Target, an aspartate dehydrogenase domain-containing protein from Omnitrophica bacterium: MRSIKGITEMITKPGLVNLDFADLKTVMKRGGVAMIGLGEAARIKHCKIYLPSGAVCGIDGILSASIDAIDEVTLVTTKPPKSLGKNYEKRITVFEGNAREAVEKFPRNINVAASLSLAGVGFDRTKVQIVADPVATRINHKILAHGKFGRLRAEVENMPNPNNSKSSYMASLSAIATLKKIINPIQIGA

Starting minibinder, 66 residues: MSKEEQMEKNAEEAIELLKEFRETAGKYNKENIKGLGEINLPLWTDPKLIKEAVREILKELRERMQ

The two are predicted to dock like this:
């Protein structure tokens, strides 16, 4: 009903949700042709923007927790060393920083980091660790958060897509689930 | 056709189906076309899978609208 106006107010009125145009444009560049000009289109057309949770879970909990103050949000992505093009023989943290730095340096983490950042405390305050673990056989995403709401731990160990072994199946399933949610009269989760 | 060309073709077809979904879902949800907005889908993850899923969702949605 008022979703188009709501997006406009988020962009033009401070104090609601702070949608940084640069942050949105960064997410859209990696989404392919379907995302060209989304940031400009949202501003001009006063339209909704649907962002799937991707290869992570727990976004609904982060959305709920963000109604109050969240003290800390951390995304831990654990990968086999070969998926990072390295020959580490022990578990090592290869990146530690915020989500803004992470999406710039690790393009394959863009969707997970962006969705979490927008749902939670933003790109500057969302902490990201990328871990190379020689015993890991799958890519793992874990969200750790705490605040007055309590503590949240959410973890997904991902299988590859059937037609693209370089991407997580959950990411594609999440996209499909988002389309179904758009037309579902029963809305579940925050 | 190469794997890259197949992925690009599937992605192009998925985009056309997503445009149709945007319009149809807007009508179904009683929103104007602008109101549905943009859908940020990671098509690069598996364009074939997403294309086929959008086709099935459209079929189901059209049946609901009858």
């Amino acid at each position: 009903m008022r979703s188009i106006k709501g997006i406009t107010e988020m962009i033009t009125k401070p104090g609601l949700v702070n949608l940084d145009f640069a942050d949105l444009k960064t997410v859209m560049k990696r989404g392919g042709v379907a995302m060209i000009g989304l940031g400009e289109a949202a501003r001009i057309k006063h339209c909704k923007i649907y962002l799937p949770s991707g290869a992570v879970c727990g976004i609904d909990g982060i959305l709920s927790a963000s109604i109050d103050a969240i003290d800390e949000v951390t995304l831990v992505t654990t990968k086999p060393p070969k998926s990072l093009g390295k020959n580490y023989e022990k578990r090592i943290t290869v990146f530690e920083g915020n989500a803004r730095e992470a999406v710039e340096k690790f393009p394959r983490n863009i969707n997970v980091a962006a969705s979490l950042s927008l749902a939670g405390v933003g790109f500057d305050r969302t902490k990201v660790q990328i871990v190379a673990d020689p015993v890991a056989t799958r890519i793992n995403h874990k969200i750790l958060a705490h605040g007055k709401f309590g503590r949240l731990r959410a973890e997904v160990e991902n299988m590859p897509n059937p037609n693209n072994s370089k991407s997580s199946y959950m990411a594609s399933l999440s996209a499909i689930a988002t389309l179904k949610k758009i037309i579902n009269p029963i809305q579940i989760g925050a | 056709m190469s794997k890259e060309e197949q992925m690009e073709k599937n992605a192009e077809e998925a985009i056309e189906l997503l445009k149709e979904f945007r319009e149809t879902a807007g009508k179904y949800n009683k929103e104007n076309i602008k109101g549905l907005g943009e859908i940020n889908l990671p098509l690069w993850t598996d364009p074939k899978l997403i294309k086929e899923a959008v086709r099935e969702i459209l079929k189901e949605l059209r049946e609901r609208m009858q």

The site comprised a target strand (K48–Y50), a loop (N161–S168) and a helix (Y169–I183). The starting binder covered the helix's hydrophobic L179, I182 and I183 and hydrogen-bonded to the strand and loop. Binding was never measured; all structures and effects below were computed. Each variant was compared with the baseline, the best design up to that point.

## N29K/L36A

Binder N29 had hydrogen-bonded to the backbone of target I182, while binder L36 grazed target K48, Y50 and I182. The variant was predicted to bind far less tightly than the baseline. It could not be placed reliably; lysine may have been too long to preserve asparagine's bond.

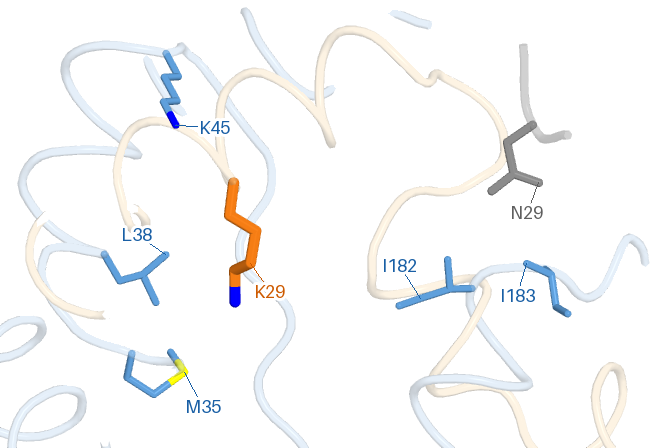
N29K overlaid on the earlier pose near target I182 and I183, with the old side chain gray, the new orange and target residues blue. Each close-up shows one of several predicted models, with close polar atoms joined by dashes; some don't hold up in repeat predictions, and the text doesn't count them.

## N40P/T45S

Binder N40 had paired its backbone with target Y50 and touched L51; binder T45 had hydrogen-bonded to target N161, N164, S167 and S172. According to the model, the mutations decreased binding. The pose was uncertain, but proline, lacking an amide hydrogen, could have disrupted backbone pairing.

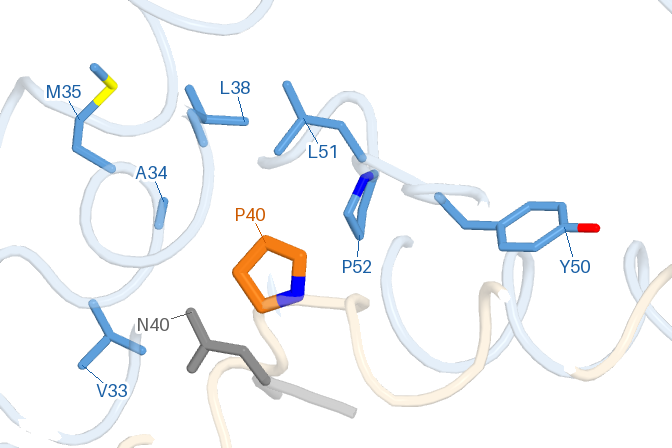
N40P near target Y50, L51 and P52.

## D46Q/L61M

Binder D46 had contacted target N161 and hydrogen-bonded to N163; binder L61 had rested on target I183. Interaction was predicted to be strongly disfavoured. No dependable pose emerged to show whether either longer side chain fitted.

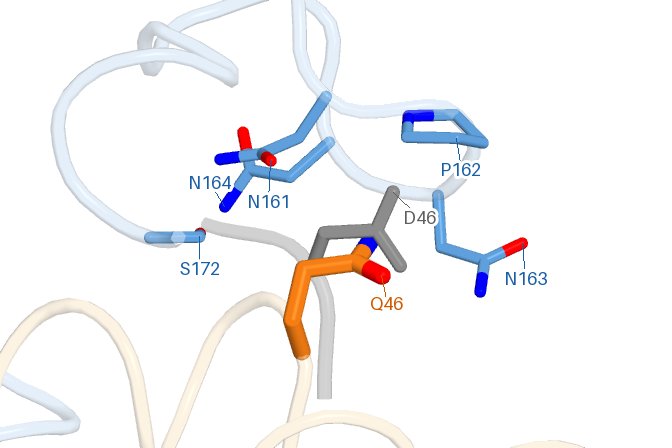
D46Q near target N161, N163 and N164.

## Y28F/L61V

Binder Y28 and L61 had both lain against target I183. In the model, the pair seemed to hurt binding greatly. Placement was again unreliable, though removing a hydroxyl and shortening leucine may have loosened the enclosure of that isoleucine.

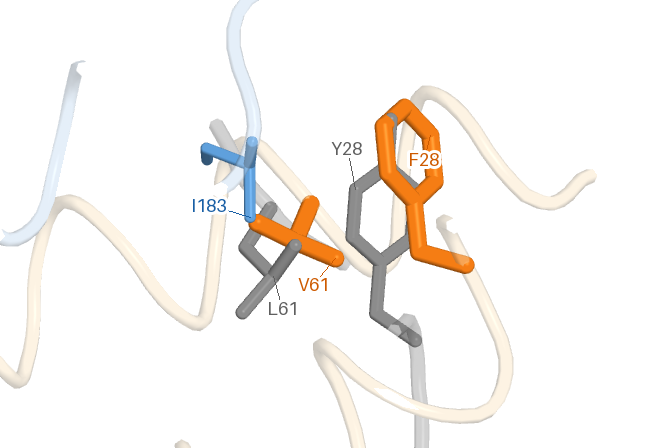
Y28F and L61V around target I183.

## G35F/E38M

Binder G35 had scarcely reached target K48, and binder E38 had paired its backbone with target K48 and Y50. The predicted outcome was a gain of affinity. In a shifted pose, F35 packed against target V17, L179 and I182, and M38 against target P52 and N111. Burying more nonpolar surface probably helped, although the contributions were not separated. This variant became the baseline.

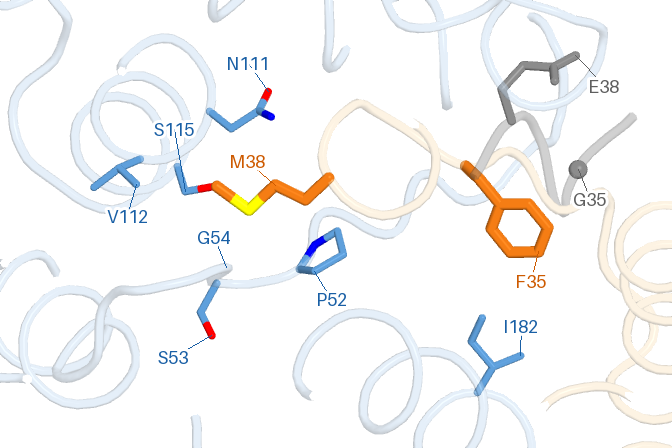
E38M and G35F near target P52, N111 and I182, with the old binder overlaid on the new pose.

## K34A/L36A

Binder K34 had formed a salt bridge with target D20 and backbone bonds with K48 and Y50; binder L36 had touched target I49. Modelled binding remained comparable. A34 kept the backbone bonds, A36 bonded to target Y50, and binder M38 reached target T178 and L179, perhaps offsetting the lost side-chain contacts. The baseline was retained.

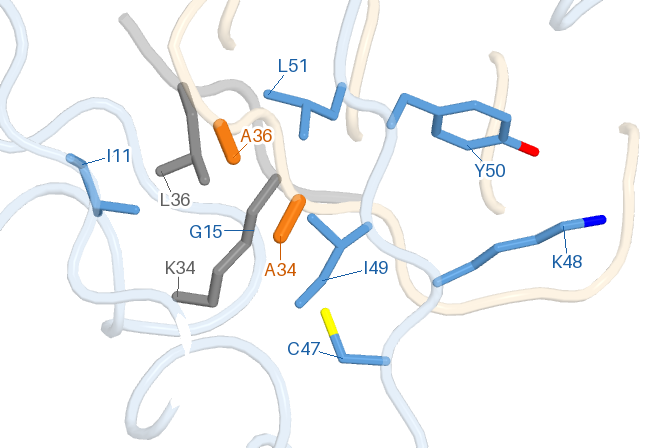
K34A and L36A beside target C47–L51.

## E8K/L36A

Binder E8 had no persistent target contact, and binder L36 had packed against target I49. The variant was expected to bind less tightly than the baseline. K8 touched target I4, and A36 met target Y50 and L51, while binder T45 lost its bond to target N164. These changes offered no clear explanation.

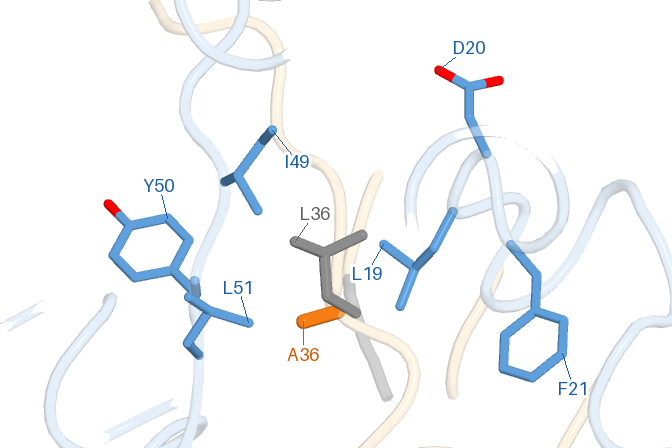
L36A near target I49, Y50 and L51.

## F35G/W44P

Binder F35 had covered target V17, L179 and I182, whereas binder W44 had only brushed target K13. The model indicated decreased binding. The pose moved, with G35 bonding to the backbone of target Y50 and P44 touching target S167. Removing the ring plausibly exposed the hydrophobic patch, although proline may also have contributed.

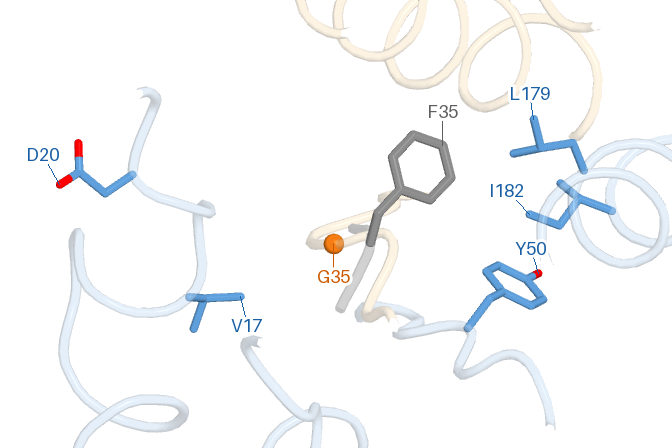
F35G near target V17, L179 and I182.

## K34A/T45S

Binder K34 had contacted target D20, C47, K48 and Y50; binder T45 had packed against target N164 and S167. Interaction was predicted to be favoured. As the pose shifted, A34 retained target C47 and the K48 backbone bond, and S45 kept a backbone bond to target N164. The salt bridge thus appeared dispensable, but the contacts did not explain the gain. Both mutations joined the baseline.

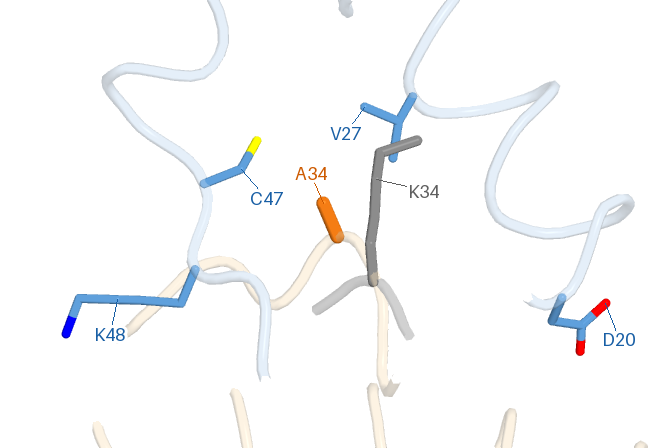
K34A near target D20, C47 and K48.

## L36A/L41A

Binder L36 had made only glancing contact with target Y50, P52 and I182, as had binder L41 with target N111. Computationally, the pair seemed to help binding. A36 paired with the backbone of target Y50 and touched L51, while A41 remained peripheral. In the new pose, binder F35, G37 and I39 gained target Y50, N111 and L16, respectively. Smaller side chains may have allowed closer seating, though L36A's earlier results suggested that this depended on context. Both mutations were carried forward.

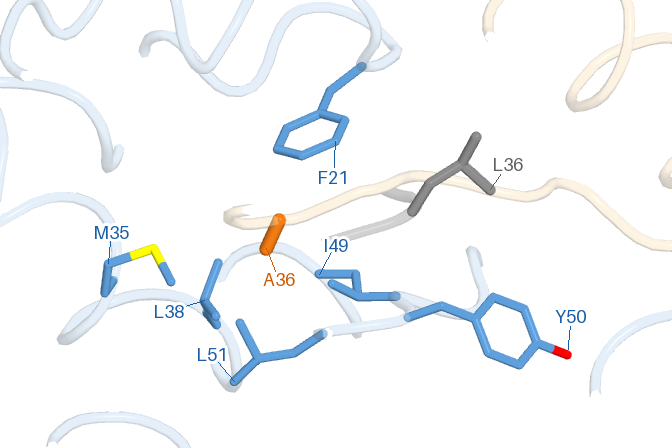
L36A near target I49, Y50 and L51, with the old binder overlaid on the new pose.

## E8Q/I33V

Binder E8 had lacked a stable target partner, and binder I33 had leaned on target Y50. A large loss of affinity was predicted. Q8 grazed target I7 and V33 still touched target Y50, but binder F35 lost that tyrosine and binder G37 lost target N111. The shorter valine may have unsettled the strand.

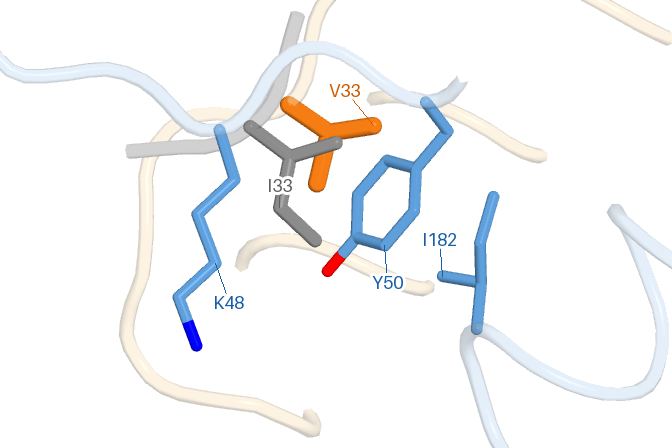
I33V near target K48, Y50 and I182.

## P42Q/I50T

Binder P42 had contacted target P52, N111 and S172; binder I50 had packed against target S172 and I176. Modelled binding deteriorated sharply. The pose shifted, Q42 exchanged target P52 for A171, and T50 hardly reached target I176. Polar replacements probably suited these packing positions poorly.

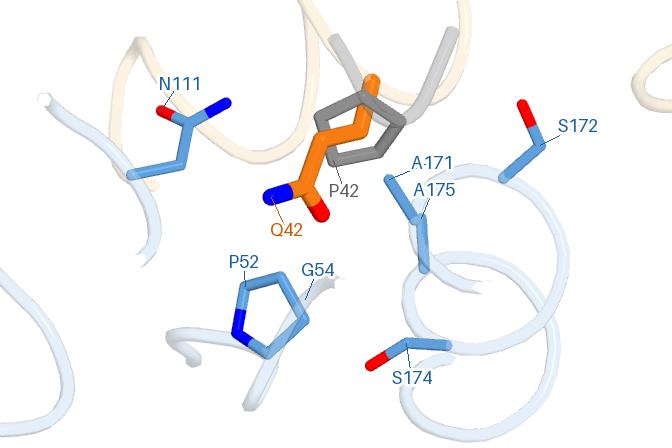
P42Q near target P52, N111, A171 and S172.

## I33Y/W44V

Binder I33 had touched target Y50, and the backbone of binder W44 had bonded to target N164. The variant was expected to bind much less tightly. Y33 spread across target K48, Y50 and I182, while V44 made no lasting contact. Binder E31 and F35 both lost target Y50, suggesting that the larger ring displaced useful neighbours.

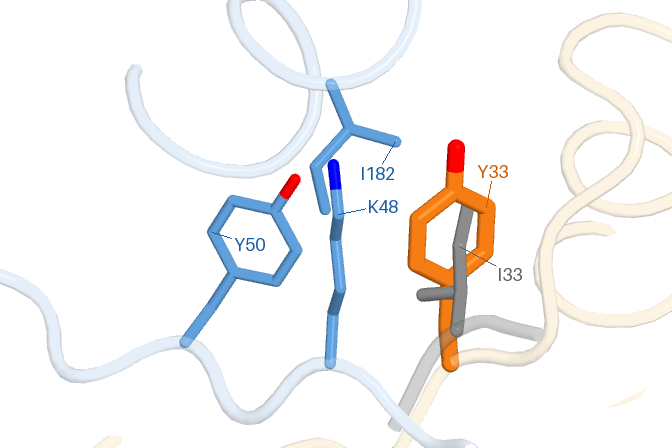
I33Y near target K48, Y50 and I182.

## E8D/E31R

Binder E8 had no regular target contact; binder E31 had formed a salt bridge with target K48 and a hydrogen bond with Y50. According to the model, binding decreased greatly. D8 brushed target K25, and R31 lay close to target K48, probably replacing attraction with repulsion.

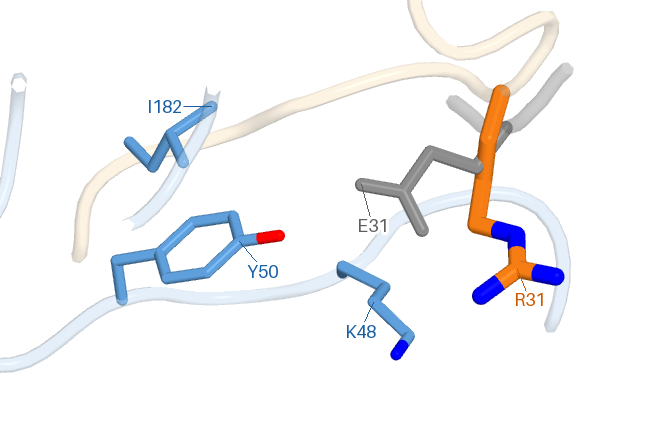
E31R near target K48 and Y50.

## F35E/A41V

Binder F35 had packed against target Y50, L179 and I182, and binder A41 had skimmed target N111, A171 and S172. Interaction was predicted to be heavily disfavoured, and no trustworthy pose was obtained. A carboxylate would be costly to bury in that hydrophobic patch, although valine's effect was not isolated.

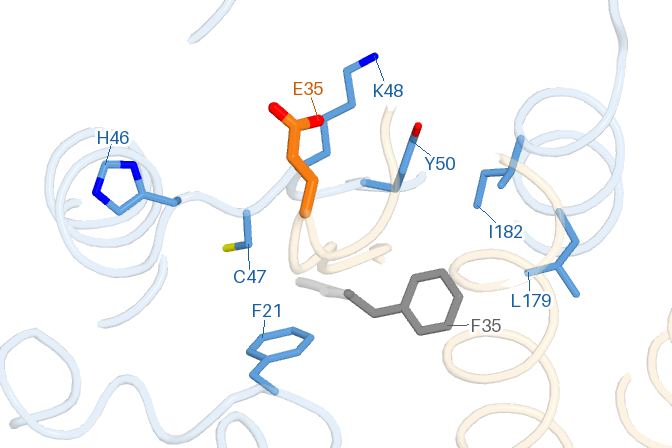
F35E overlaid on the earlier pose near target Y50, L179 and I182.

## E31R/D46N

Binder E31 had engaged target K48 and Y50, and the backbone of binder D46 had bonded to target S172. The pair seemed to hurt modelled binding severely. N46 bonded to target N161, while R31 again approached target K48. Two large losses sharing E31R implicated charge repulsion, without excluding effects of the partner mutations.

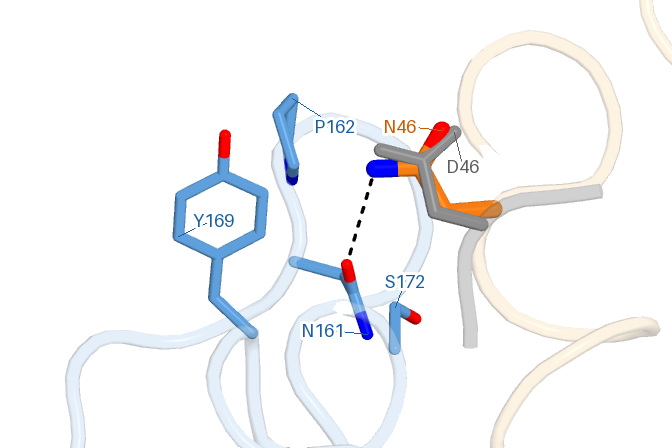
D46N near target N161 and S172.

## R22K/L49Y

Binder R22 had no consistent target contact, and binder L49 had rested on target I176. The predicted outcome was a large loss of affinity. K22 touched target N18, and Y49 contacted target S172, L173 and I176. However, binder Y28, I39 and P42 lost target I183, L16 and P52, respectively, so the bulkier ring may have pushed the binder out of position.

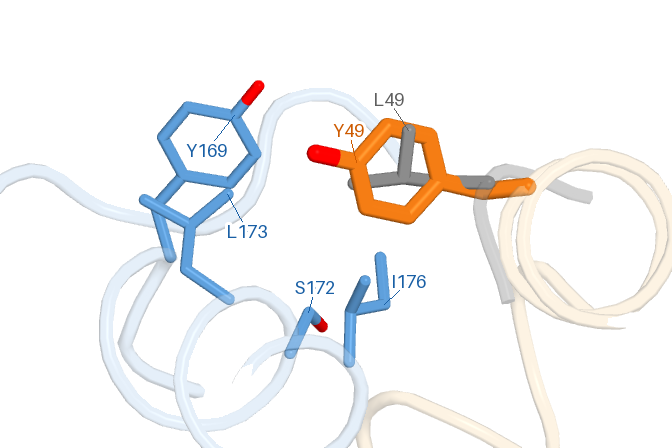
L49Y near target S172, L173 and I176.

## Final design and target preferences

The best design was K34A/G35F/L36A/E38M/L41A/T45S, with a confidently modelled interface and far better predicted binding than the start.

Final sequence: MSKEEQMEKNAEEAIELLKEFRETAGKYNKENIAFAGMINAPLWSDPKLIKEAVREILKELRERMQ

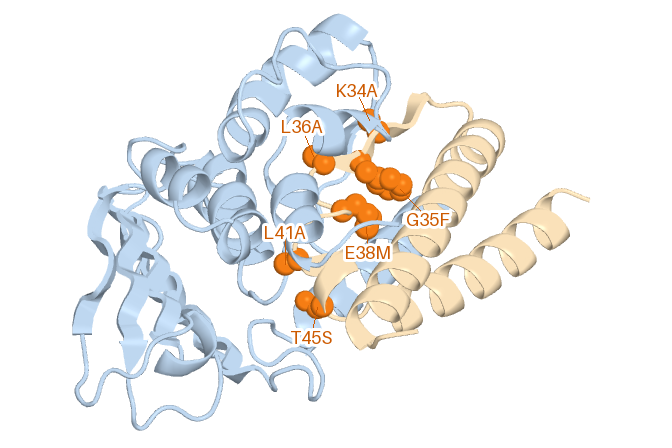
The final complex, with the target pale blue, the binder pale orange and mutated side chains as orange spheres.

The predictions favoured hydrophobic cover for target I176, L179, I182 and I183, supplied by binder L18, F21, Y28, F35, L49, I50, A53, V54, I57 and L61, with F35 also reaching target Y50. Along target K48–Y50, they favoured backbone pairing through binder N32, A34 and A36, flanked by acidic E31 and aliphatic I33. Binder M38 and P42 provided nonpolar packing against target P52, and small residues suited binder 41 and 45 in this background. Hydrogen bonds from binder 44–46 held target N161, N164, S167 and S172, while binder N29 and R64 bonded to the backbone of target I182 and I183.

Because mutations came in pairs, individual effects remained inferences. With that limit, the predictions argued against positive charge at binder 31, glycine or glutamate at 35, polar replacements at 42 and 50, and tyrosine at 33 or 49, where extra local contacts coincided with losses elsewhere.